# Side-chain variation in a minibinder against a haloacid dehalogenase-like hydrolase

The target was a haloacid dehalogenase-like hydrolase from Bacteroidales.

Target sequence: MVIVDLDGTLVECNSFTEFVKFVFRRHPEVRLFLILTVMRRKLRLISHHEAKERIISRTSGLVTEKDLDDFTSFLHSRINRRVLDIVRSGSRAILASAAPELYACPFAAKAGISVISASRPHEAENRGERKLADVIRQGAVFDRNTVVITDHHDDLPLLKANKEGLNYIVKPSRKSLGILLREGIRFTLLD

Starting binder sequence: PTKAEQEADLKAQILETLFKLLDEPDDGDEPPTRAERAAKIKYFARLVVLLRRLFGVQRKMRAAQ

Modelled complex:
């Protein structure tokens, strides 16, 4: 089984950042709203989660099926092939992401990944312990054949649960790398 | 420059300005310093000015039909 994160791992970008850019280009009616919400977040007047929630709530009714197809095709064009090869070598795969279900679900379908754990509207972000609990609920098992692929220390609960399997870390920041080493996580770096 | 050229240039400036800001790392909830806050407010004020100018150019193009 392969459990893979989306942002900075399966795709070589931040999917939410790219989603905001995409919507800004195509939907003039929300441009001022997006600017104000991003400003509030950059000034730390709202949390990262609240900014995501506001943006998804305002834009989900505007985003067409064509928009989602175009956006998920863009994400597909940013796939890290080395990571995808590992995902495809496993008998089963779970995409486990904090990304909103709005685009994460159709992206997973396009990538041929049948199980998706993503952030639902009006719920806490799918991160950390919540993400671990959700992948377990969806049938994840942690044995010596299990592979976990991520780039960020937010996935520390997943990495700790995968005691017998393999952990791959994709181009981690200095901060994430330091935290993983301090916590005694065994992993292989991917470039 | 023509109104169409002005419109395209304003759109490009808006996109470049916003996308640079979006590409900045957004880790943690630590409040910005006073200088960081002032710089971000100036950045967002520019975006608003550019949007107003774009709207003005678009109104003039529509009125010229």
């Amino acid at each position: 089984m392969v459990i893979v994160d989306l942002d900075g791992t399966l795709v070589e970008c931040n999917s939410f950042t790219e989603f905001v850019k995409f919507v800004f280009r195509r939907h003039p009616e929300v441009r001022l709203f997006l600017i104000l919400t991003v400003m509030r977040r950059k000034l730390r007047l709202i949390s990262h989660h609240e900014a995501k929630e506001r943006i998804i709530s305002r834009t989900s009714g505007l985003v067409t099926e064509k928009d989602l197809d175009d956006f998920t095709s863009f994400l597909h064009s940013r796939i890290n092939r080395r990571v995808l090869d590992i995902v495809r070598s496993g008998s089963r795969a779970i995409l486990a992401s904090a990304a909103p279900e709005l685009y994460a679900c159709p992206f997973a379908a396009k990538a041929g990944i049948s199980v998706i754990s993503a952030s639902r509207p009006h719920e806490a972000e799918n991160r950390g312990e919540r993400k671990l609990a959700d992948v377990i609920r969806q049938g994840a098992v942690f044995d010596r054949n299990t592979v976990v692929i991520t780039d960020h220390h937010d996935d520390l609960p997943l990495l700790k649960a995968n005691k017998e399997g393999l952990n791959y870390i994709v181009k981690p920041s200095r901060k994430s790398l330091g935290i993983l080493l301090r916590e005694g996580i065994r992993f292989t770096l991917l470039d | 420059p023509t109104k169409a050229e002005q419109e395209a240039d304003l759109k490009a400036q808006i996109l470049e300005t916003l996308f640079k800001l979006l590409d900045e790392p957004d880790d943690g909830d630590e409040p910005p310093t006073r200088a960081e806050r002032a710089a971000k407010i100036k950045y967002f004020a520019r975006l608003v000015v550019l949007l107003r100018r774009l709207f003005g150019v678009q109104r003039k193009m529509r009125a010229a039909q």

All structures described here, and all gains, losses and neutral effects, were computed rather than measured.

## 1. Phe19 to Leu

The predicted effect of changing Phe19 to Leu, in the binder's first helix, was to weaken binding greatly. The phenyl ring had rested against target Lys21 and Arg25, whereas leucine reached only Lys21. Lysine and arginine offer long aliphatic stems beneath their charges, and a broad aromatic face was probably better able to span the pair. The starting sequence remained the working design.

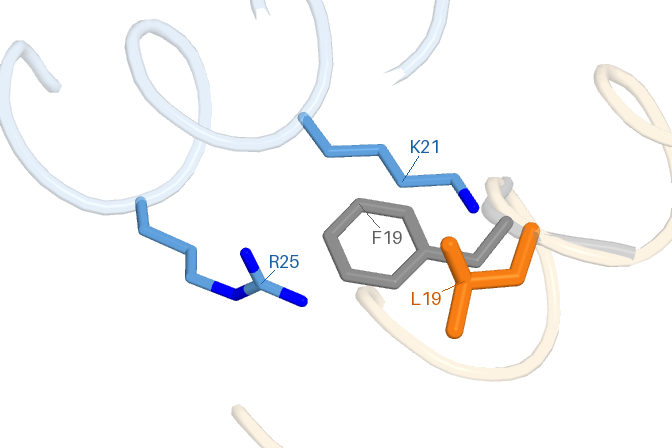
Binder Phe19 (gray, old) to Leu (orange, new), with target Lys21 and Arg25 (blue). The close-ups each come from a single predicted structure, whose polar contacts are dashed; only those that persist from model to model count as bonds in the text.

## 2. Leu15 to Gln

The Leu15 to Gln mutant was compared with the working design, and its predicted binding was far better. Both side chains lay against target Phe24 from the first helix, so the local contact did not explain the gain. Nearby, binder Leu18 added target Ile35 and Val38, and binder Phe19 added Phe24, while binder Ile14, Leu22 and Pro32 gave up contacts. The helix may have settled more favorably on this hydrophobic patch. The mutant became the working design.

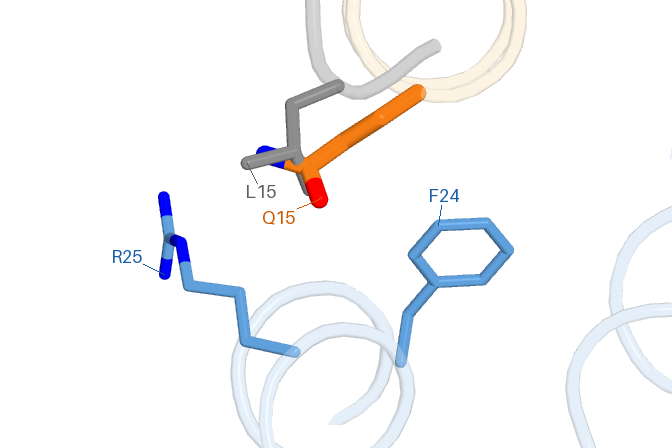
Binder Leu15 to Gln, with target Phe24 and Arg25.

## 3. Asp29 to Lys

With loop residue Asp29 changed to Lys, the binder was expected to hold the target about as strongly. Aspartate had formed a salt bridge with target Arg41, touched Ser47 and hydrogen-bonded to the His48 backbone. Lysine paired instead with target Asp154, but lay against the positively charged Arg127. One set of polar interactions appeared to have been traded for another of similar worth, and Asp29 was retained.

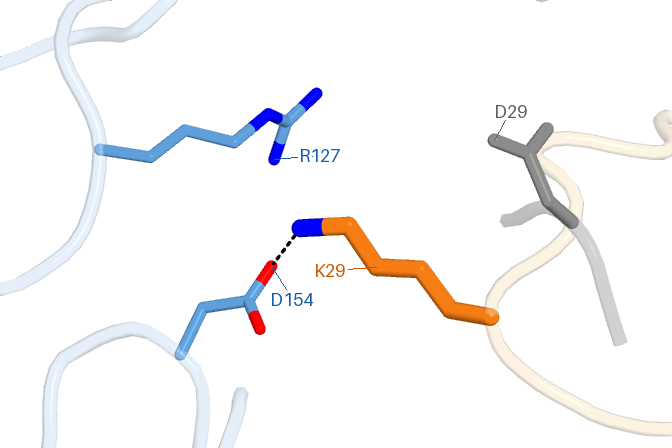
Binder Asp29 to Lys, with target Arg127 and Asp154 and the old binder overlaid on the new pose.

## 4. Phe19 to Met

Changing Phe19 to Met sharply weakened the computed binding. Methionine preserved the first helix's contacts with target Lys21 and Phe24 but, like leucine, lost Arg25. The shared loss suggested that hydrophobicity alone was insufficient here, and that the ring's reach to the arginine mattered. The mutation was dropped.

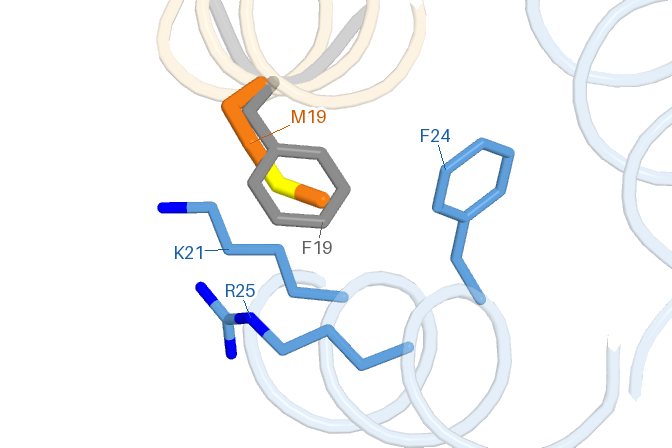
Binder Phe19 to Met, with target Lys21, Phe24 and Arg25.

## 5. Gly28 to Trp

Set against the working design, the Gly28 to Trp mutant was judged roughly equivalent in predicted binding. The glycine backbone had hydrogen-bonded to target Arg41, while tryptophan found no lasting partner. Its loop neighbor Asp29 left target Arg41, Ser47 and His48 for Lys175. The loop seemed able to absorb a bulky residue by rearranging, and the working design stayed unchanged.

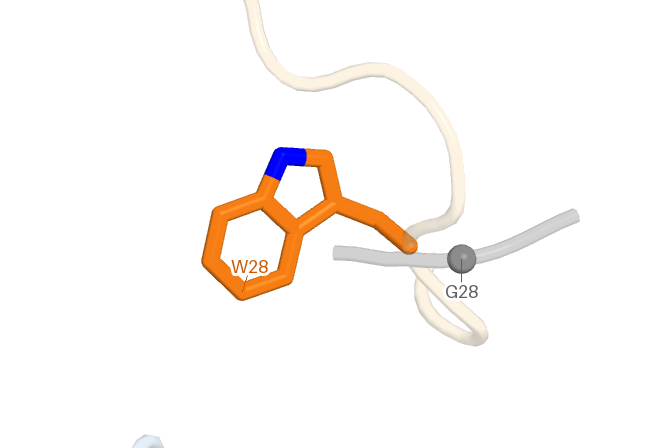
Binder Gly28 to Trp, with the old binder overlaid on the new pose and no target residue near enough to be drawn.

## 6. Ile14 to Val and Leu18 to Met

A binder carrying both Ile14 to Val and Leu18 to Met was predicted to bind about as tightly as the working design. In the first helix, position 14 only grazed the target with either side chain. Met18 kept leucine's contacts with target Phe24, Ile35 and Val38 and extended to Leu34. Both mutations preserved nonpolar character, which plausibly suited this patch, but the pair brought no net benefit and was not kept.

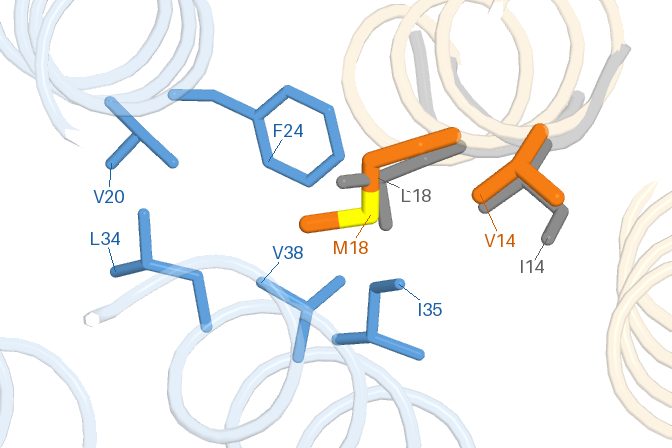
Binder Leu18 to Met and Ile14 to Val, with target Val20, Phe24, Leu34, Ile35 and Val38.

## 7. Leu47 to Ala

The modelled effect of Leu47 to Ala, in the binder's second helix, was a large loss of binding. Leucine had leaned on target Met39, whereas alanine touched Ile35 instead. In the binder's loop, Asp29 also lost target Ser47 and His48. A lone methyl group probably covered too little of the hydrophobic surface around Met39. Leu47 stayed in place.

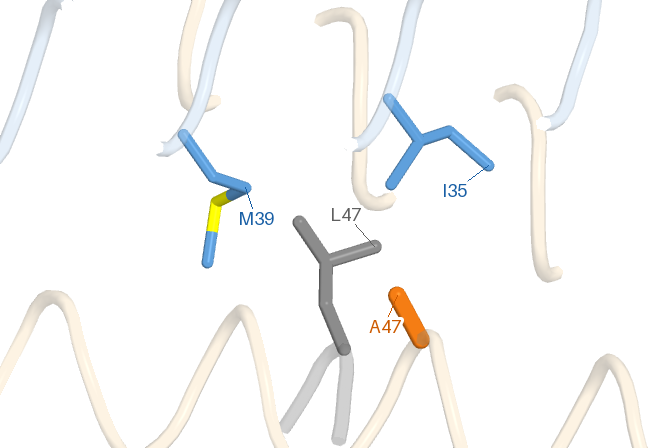
Binder Leu47 to Ala, with target Ile35 and Met39.

## 8. Gly28 to Tyr

The Gly28 to Tyr mutant came out about level with the working design in computed binding. From the loop, tyrosine hydrogen-bonded to target His48, Lys52 and Glu125 and also touched Arg127. However, the backbone bond to target Arg41 disappeared, and binder Asp29 left its former partners and approached the like-charged target Asp154. The gains and losses may have cancelled. Glycine was retained.

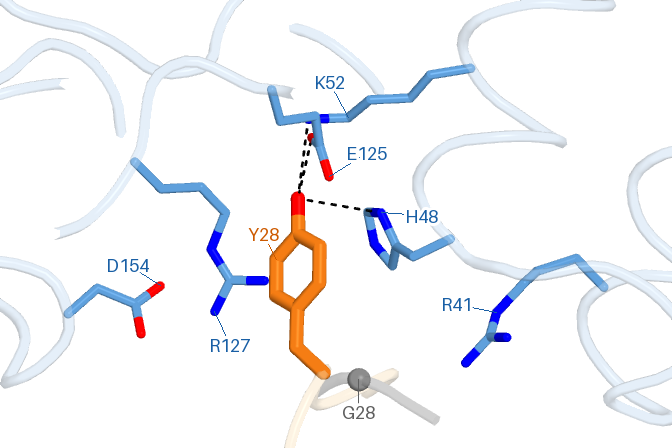
Binder Gly28 to Tyr, with target Arg41, His48, Lys52, Glu125, Arg127 and Asp154.

## 9. Gly28 to Gln and Leu51 to Met

With Gly28 changed to Gln and Leu51 to Met, the binder was expected to bind much as before. In the loop, glutamine exchanged the bond to target Arg41 for one to the His48 backbone, while binder Asp29 lost its links to both residues. In the second helix, Met51 met target Ile35 just as leucine had. The pair apparently amounted to an even exchange and was not carried forward.

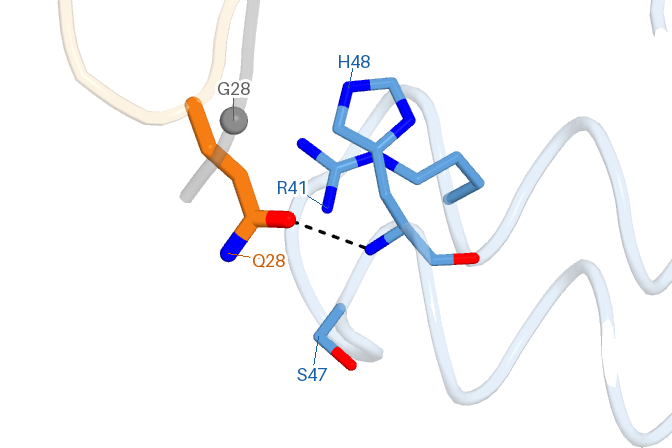
Binder Gly28 to Gln, with target Arg41, Ser47 and His48.

## 10. Gly28 to Leu and Asp29 to Glu

Together, Gly28 to Leu and Asp29 to Glu left predicted binding essentially as it was. Both loop positions released target Arg41. Leucine settled against target His48, and the longer acid hydrogen-bonded to target His153, although near the negative charge of Asp154. The contacts of this stretch again looked interchangeable, and neither mutation was adopted.

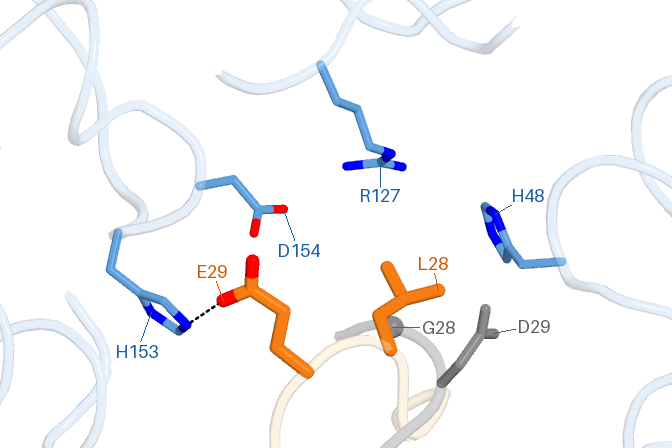
Binder Asp29 to Glu and Gly28 to Leu, with target His48, Arg127, His153 and Asp154 and the old binder overlaid on the new pose.

## 11. Leu22 to Glu

When the Leu22 to Glu mutant was compared with the working design, its predicted binding was worse. This first-helix leucine had fitted against target Val20 and Val38. Glutamate left both, touching target Thr17 and making a backbone hydrogen bond to Lys42, while binder Gly28 and Asp29 lost target Arg41. A carboxylate is costly to withdraw from water and was probably ill suited to a site lined by valines. Leucine was kept.

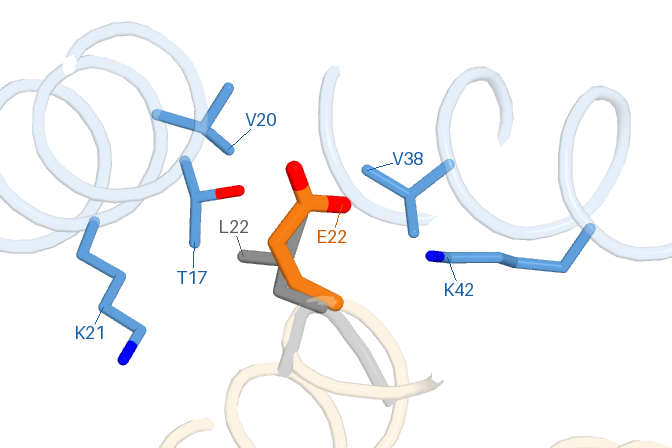
Binder Leu22 to Glu, with target Thr17, Val20, Lys21, Val38 and Lys42.

## 12. Lys3 to Leu and Lys40 to Asn

Given both Lys3 to Leu and Lys40 to Asn, the binder was predicted to bind more strongly. Position 3, in the first helix, had no persistent target contact in either form. In the second helix, Lys40 had touched target Lys42 and sat near the like-charged Arg44. Asparagine kept the Lys42 contact and added a hydrogen bond to that residue's backbone. In the loop, binder Asp27 gained a hydrogen bond to target His152, while binder Asp26 and Asp29 lost salt bridges to target Lys42 and Arg41, respectively.

Reduced repulsion and the new bond at position 40 offered a plausible explanation, but neither mutation was tested alone. Both entered the working design.

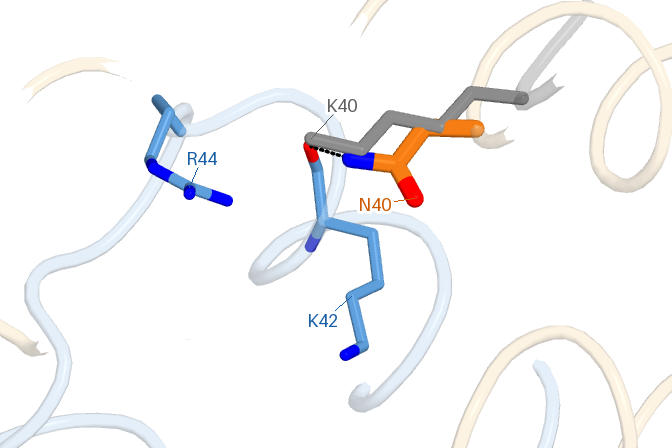
Binder Lys40 to Asn, with target Lys42 and Arg44.

## 13. Leu21 to Val

Changing binder Leu21 to Val made little difference to modelled binding. The first-helix side chain exchanged target Val38 for Met39, while keeping both its packing against Lys42 and its backbone hydrogen bond to that residue. Either aliphatic residue seemed adequate to support this arrangement. The working design retained Leu21.

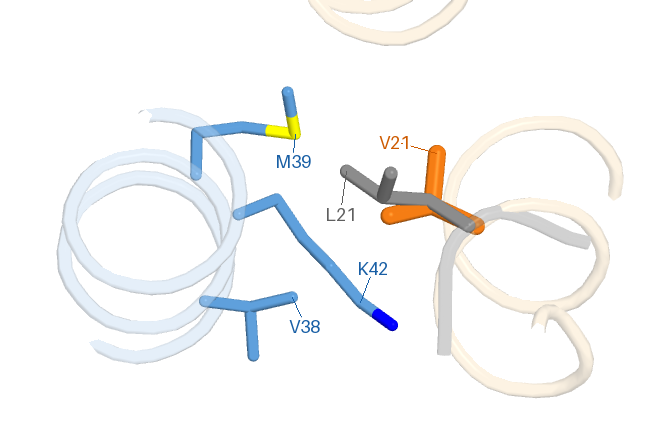
Binder Leu21 to Val, with target Val38, Met39 and Lys42.

## 14. Glu30 to Asp

The Glu30 to Asp mutant was judged comparable to the working design in predicted affinity. Shortening this loop side chain removed a hydrogen bond to target His153 but preserved the salt bridge with target Lys175. The hydrogen bond therefore appeared to contribute little, at least while the charge pair survived. The mutation was set aside.

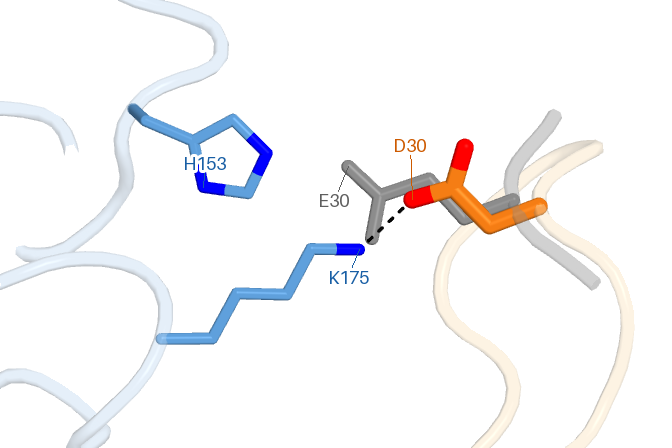
Binder Glu30 to Asp, with target His153 and Lys175.

## 15. Leu22 to Trp

With Leu22 changed to Trp, the binder was expected to bind far less strongly. Tryptophan retained leucine's contacts with target Val20, Lys21 and Val38 and added Phe24 and Leu34, so lost local contact was not the explanation. Elsewhere, binder Ile14 lost target Ile35, and binder Asp27 lost target His152. The large indole may have kept the first helix from seating comfortably. Leu22 remained.

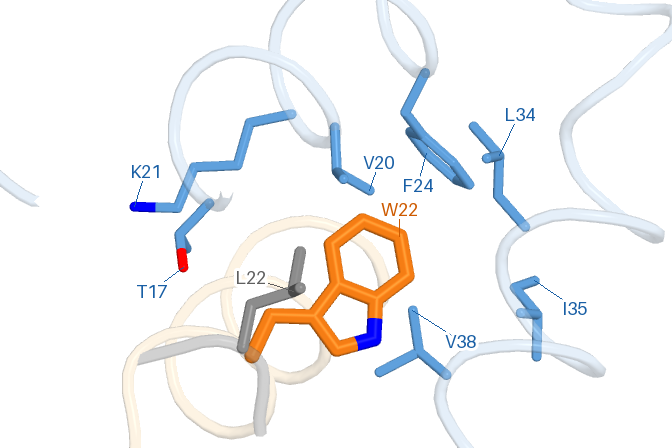
Binder Leu22 to Trp, with target Thr17, Val20, Lys21, Phe24, Leu34, Ile35 and Val38.

## 16. Phe19 to Gln and Asn40 to Tyr

The combined effect of Phe19 to Gln and Asn40 to Tyr was to weaken predicted binding. Glutamine replaced the ring's packing against target Lys21, Phe24 and Arg25 with a hydrogen bond to Lys21. Tyrosine still touched target Lys42 but no longer bonded to its backbone. The binder also shifted on the target, rearranging the first helix's contacts. The result agreed with the earlier losses at position 19, although the two mutations' effects could not be separated. Neither was kept.

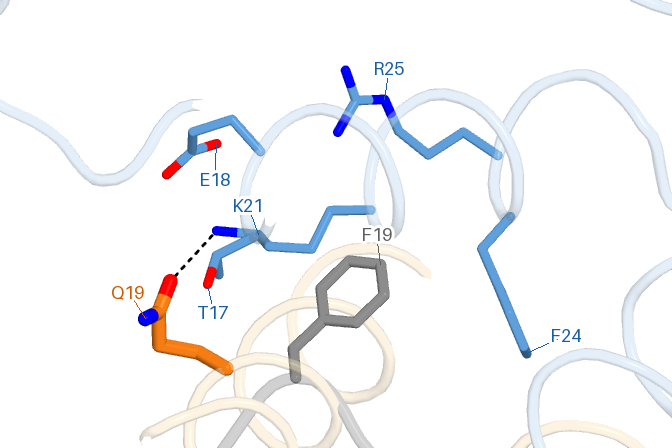
Binder Phe19 to Gln, with target Thr17, Glu18, Lys21, Phe24 and Arg25.

## 17. Phe44 to Ser

Compared with the working design, the Phe44 to Ser mutant showed better computed binding. Serine touched the same target residues from the second helix, Met39 and Leu43, and the new contacts arose elsewhere. Binder Leu51 and Phe55 reached target Leu32, and the backbone of binder Leu22 hydrogen-bonded to target Lys42. Removing the bulky ring may have let the helices lie more snugly on the target. The mutation was kept.

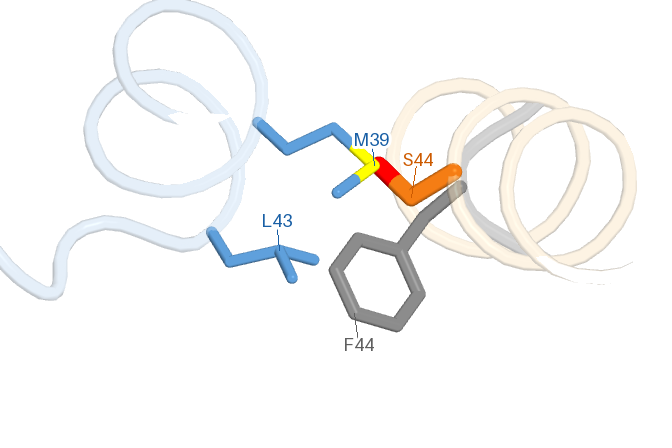
Binder Phe44 to Ser, with target Met39 and Leu43.

## What the predictions favored

The best design combined Lys3 to Leu, Leu15 to Gln, Lys40 to Asn and Phe44 to Ser. Its predicted binding was far better than that of the starting binder, and its interface was modelled with confidence.

Final binder sequence: PTLAEQEADLKAQIQETLFKLLDEPDDGDEPPTRAERAANIKYSARLVVLLRRLFGVQRKMRAAQ

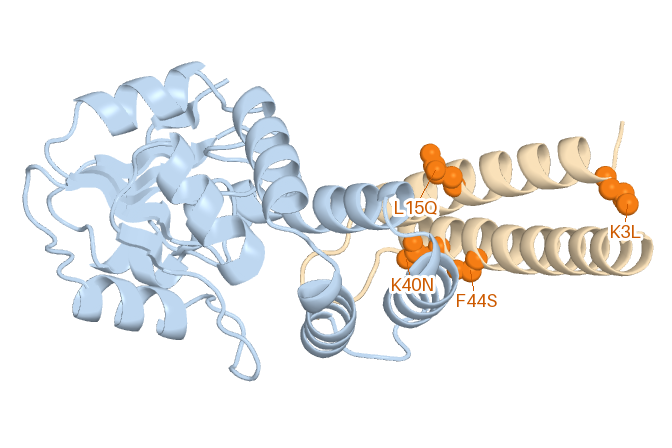
The final complex, with the target in pale blue, the binder in pale orange and the side chains that differ from the start as orange spheres.

In the binder's first helix, the predictions favored medium-sized nonpolar residues at positions 18, 21 and 22, facing target Val20, Phe24, Ile35, Val38 and Met39. Phenylalanine was preferred at binder position 19, where it alone of the residues tried reached target Arg25, and glutamine was strongly preferred to leucine at position 15. The backbone of binder residues 21, 22 and 24 held target Lys42 through hydrogen bonds.

In the second helix, they favored a small serine at position 44 and leucine at position 47 against target Met39, with nonpolar binder residues 51 and 55 meeting target Leu32. Neutral Asn40, bonded to the backbone of target Lys42, was favored in company with binder Leu3.

In and beside the loop, binder Asp23, Asp26 and Glu30 supplied acidic partners for target Lys21, Arg41, Arg44 and Lys175, while the mutations tried at binder positions 28 to 30 made little difference. The changes to avoid, on these predictions, lay in the helices: removing the ring at position 19, placing an acid or a very bulky residue at position 22, and trimming position 47 to alanine.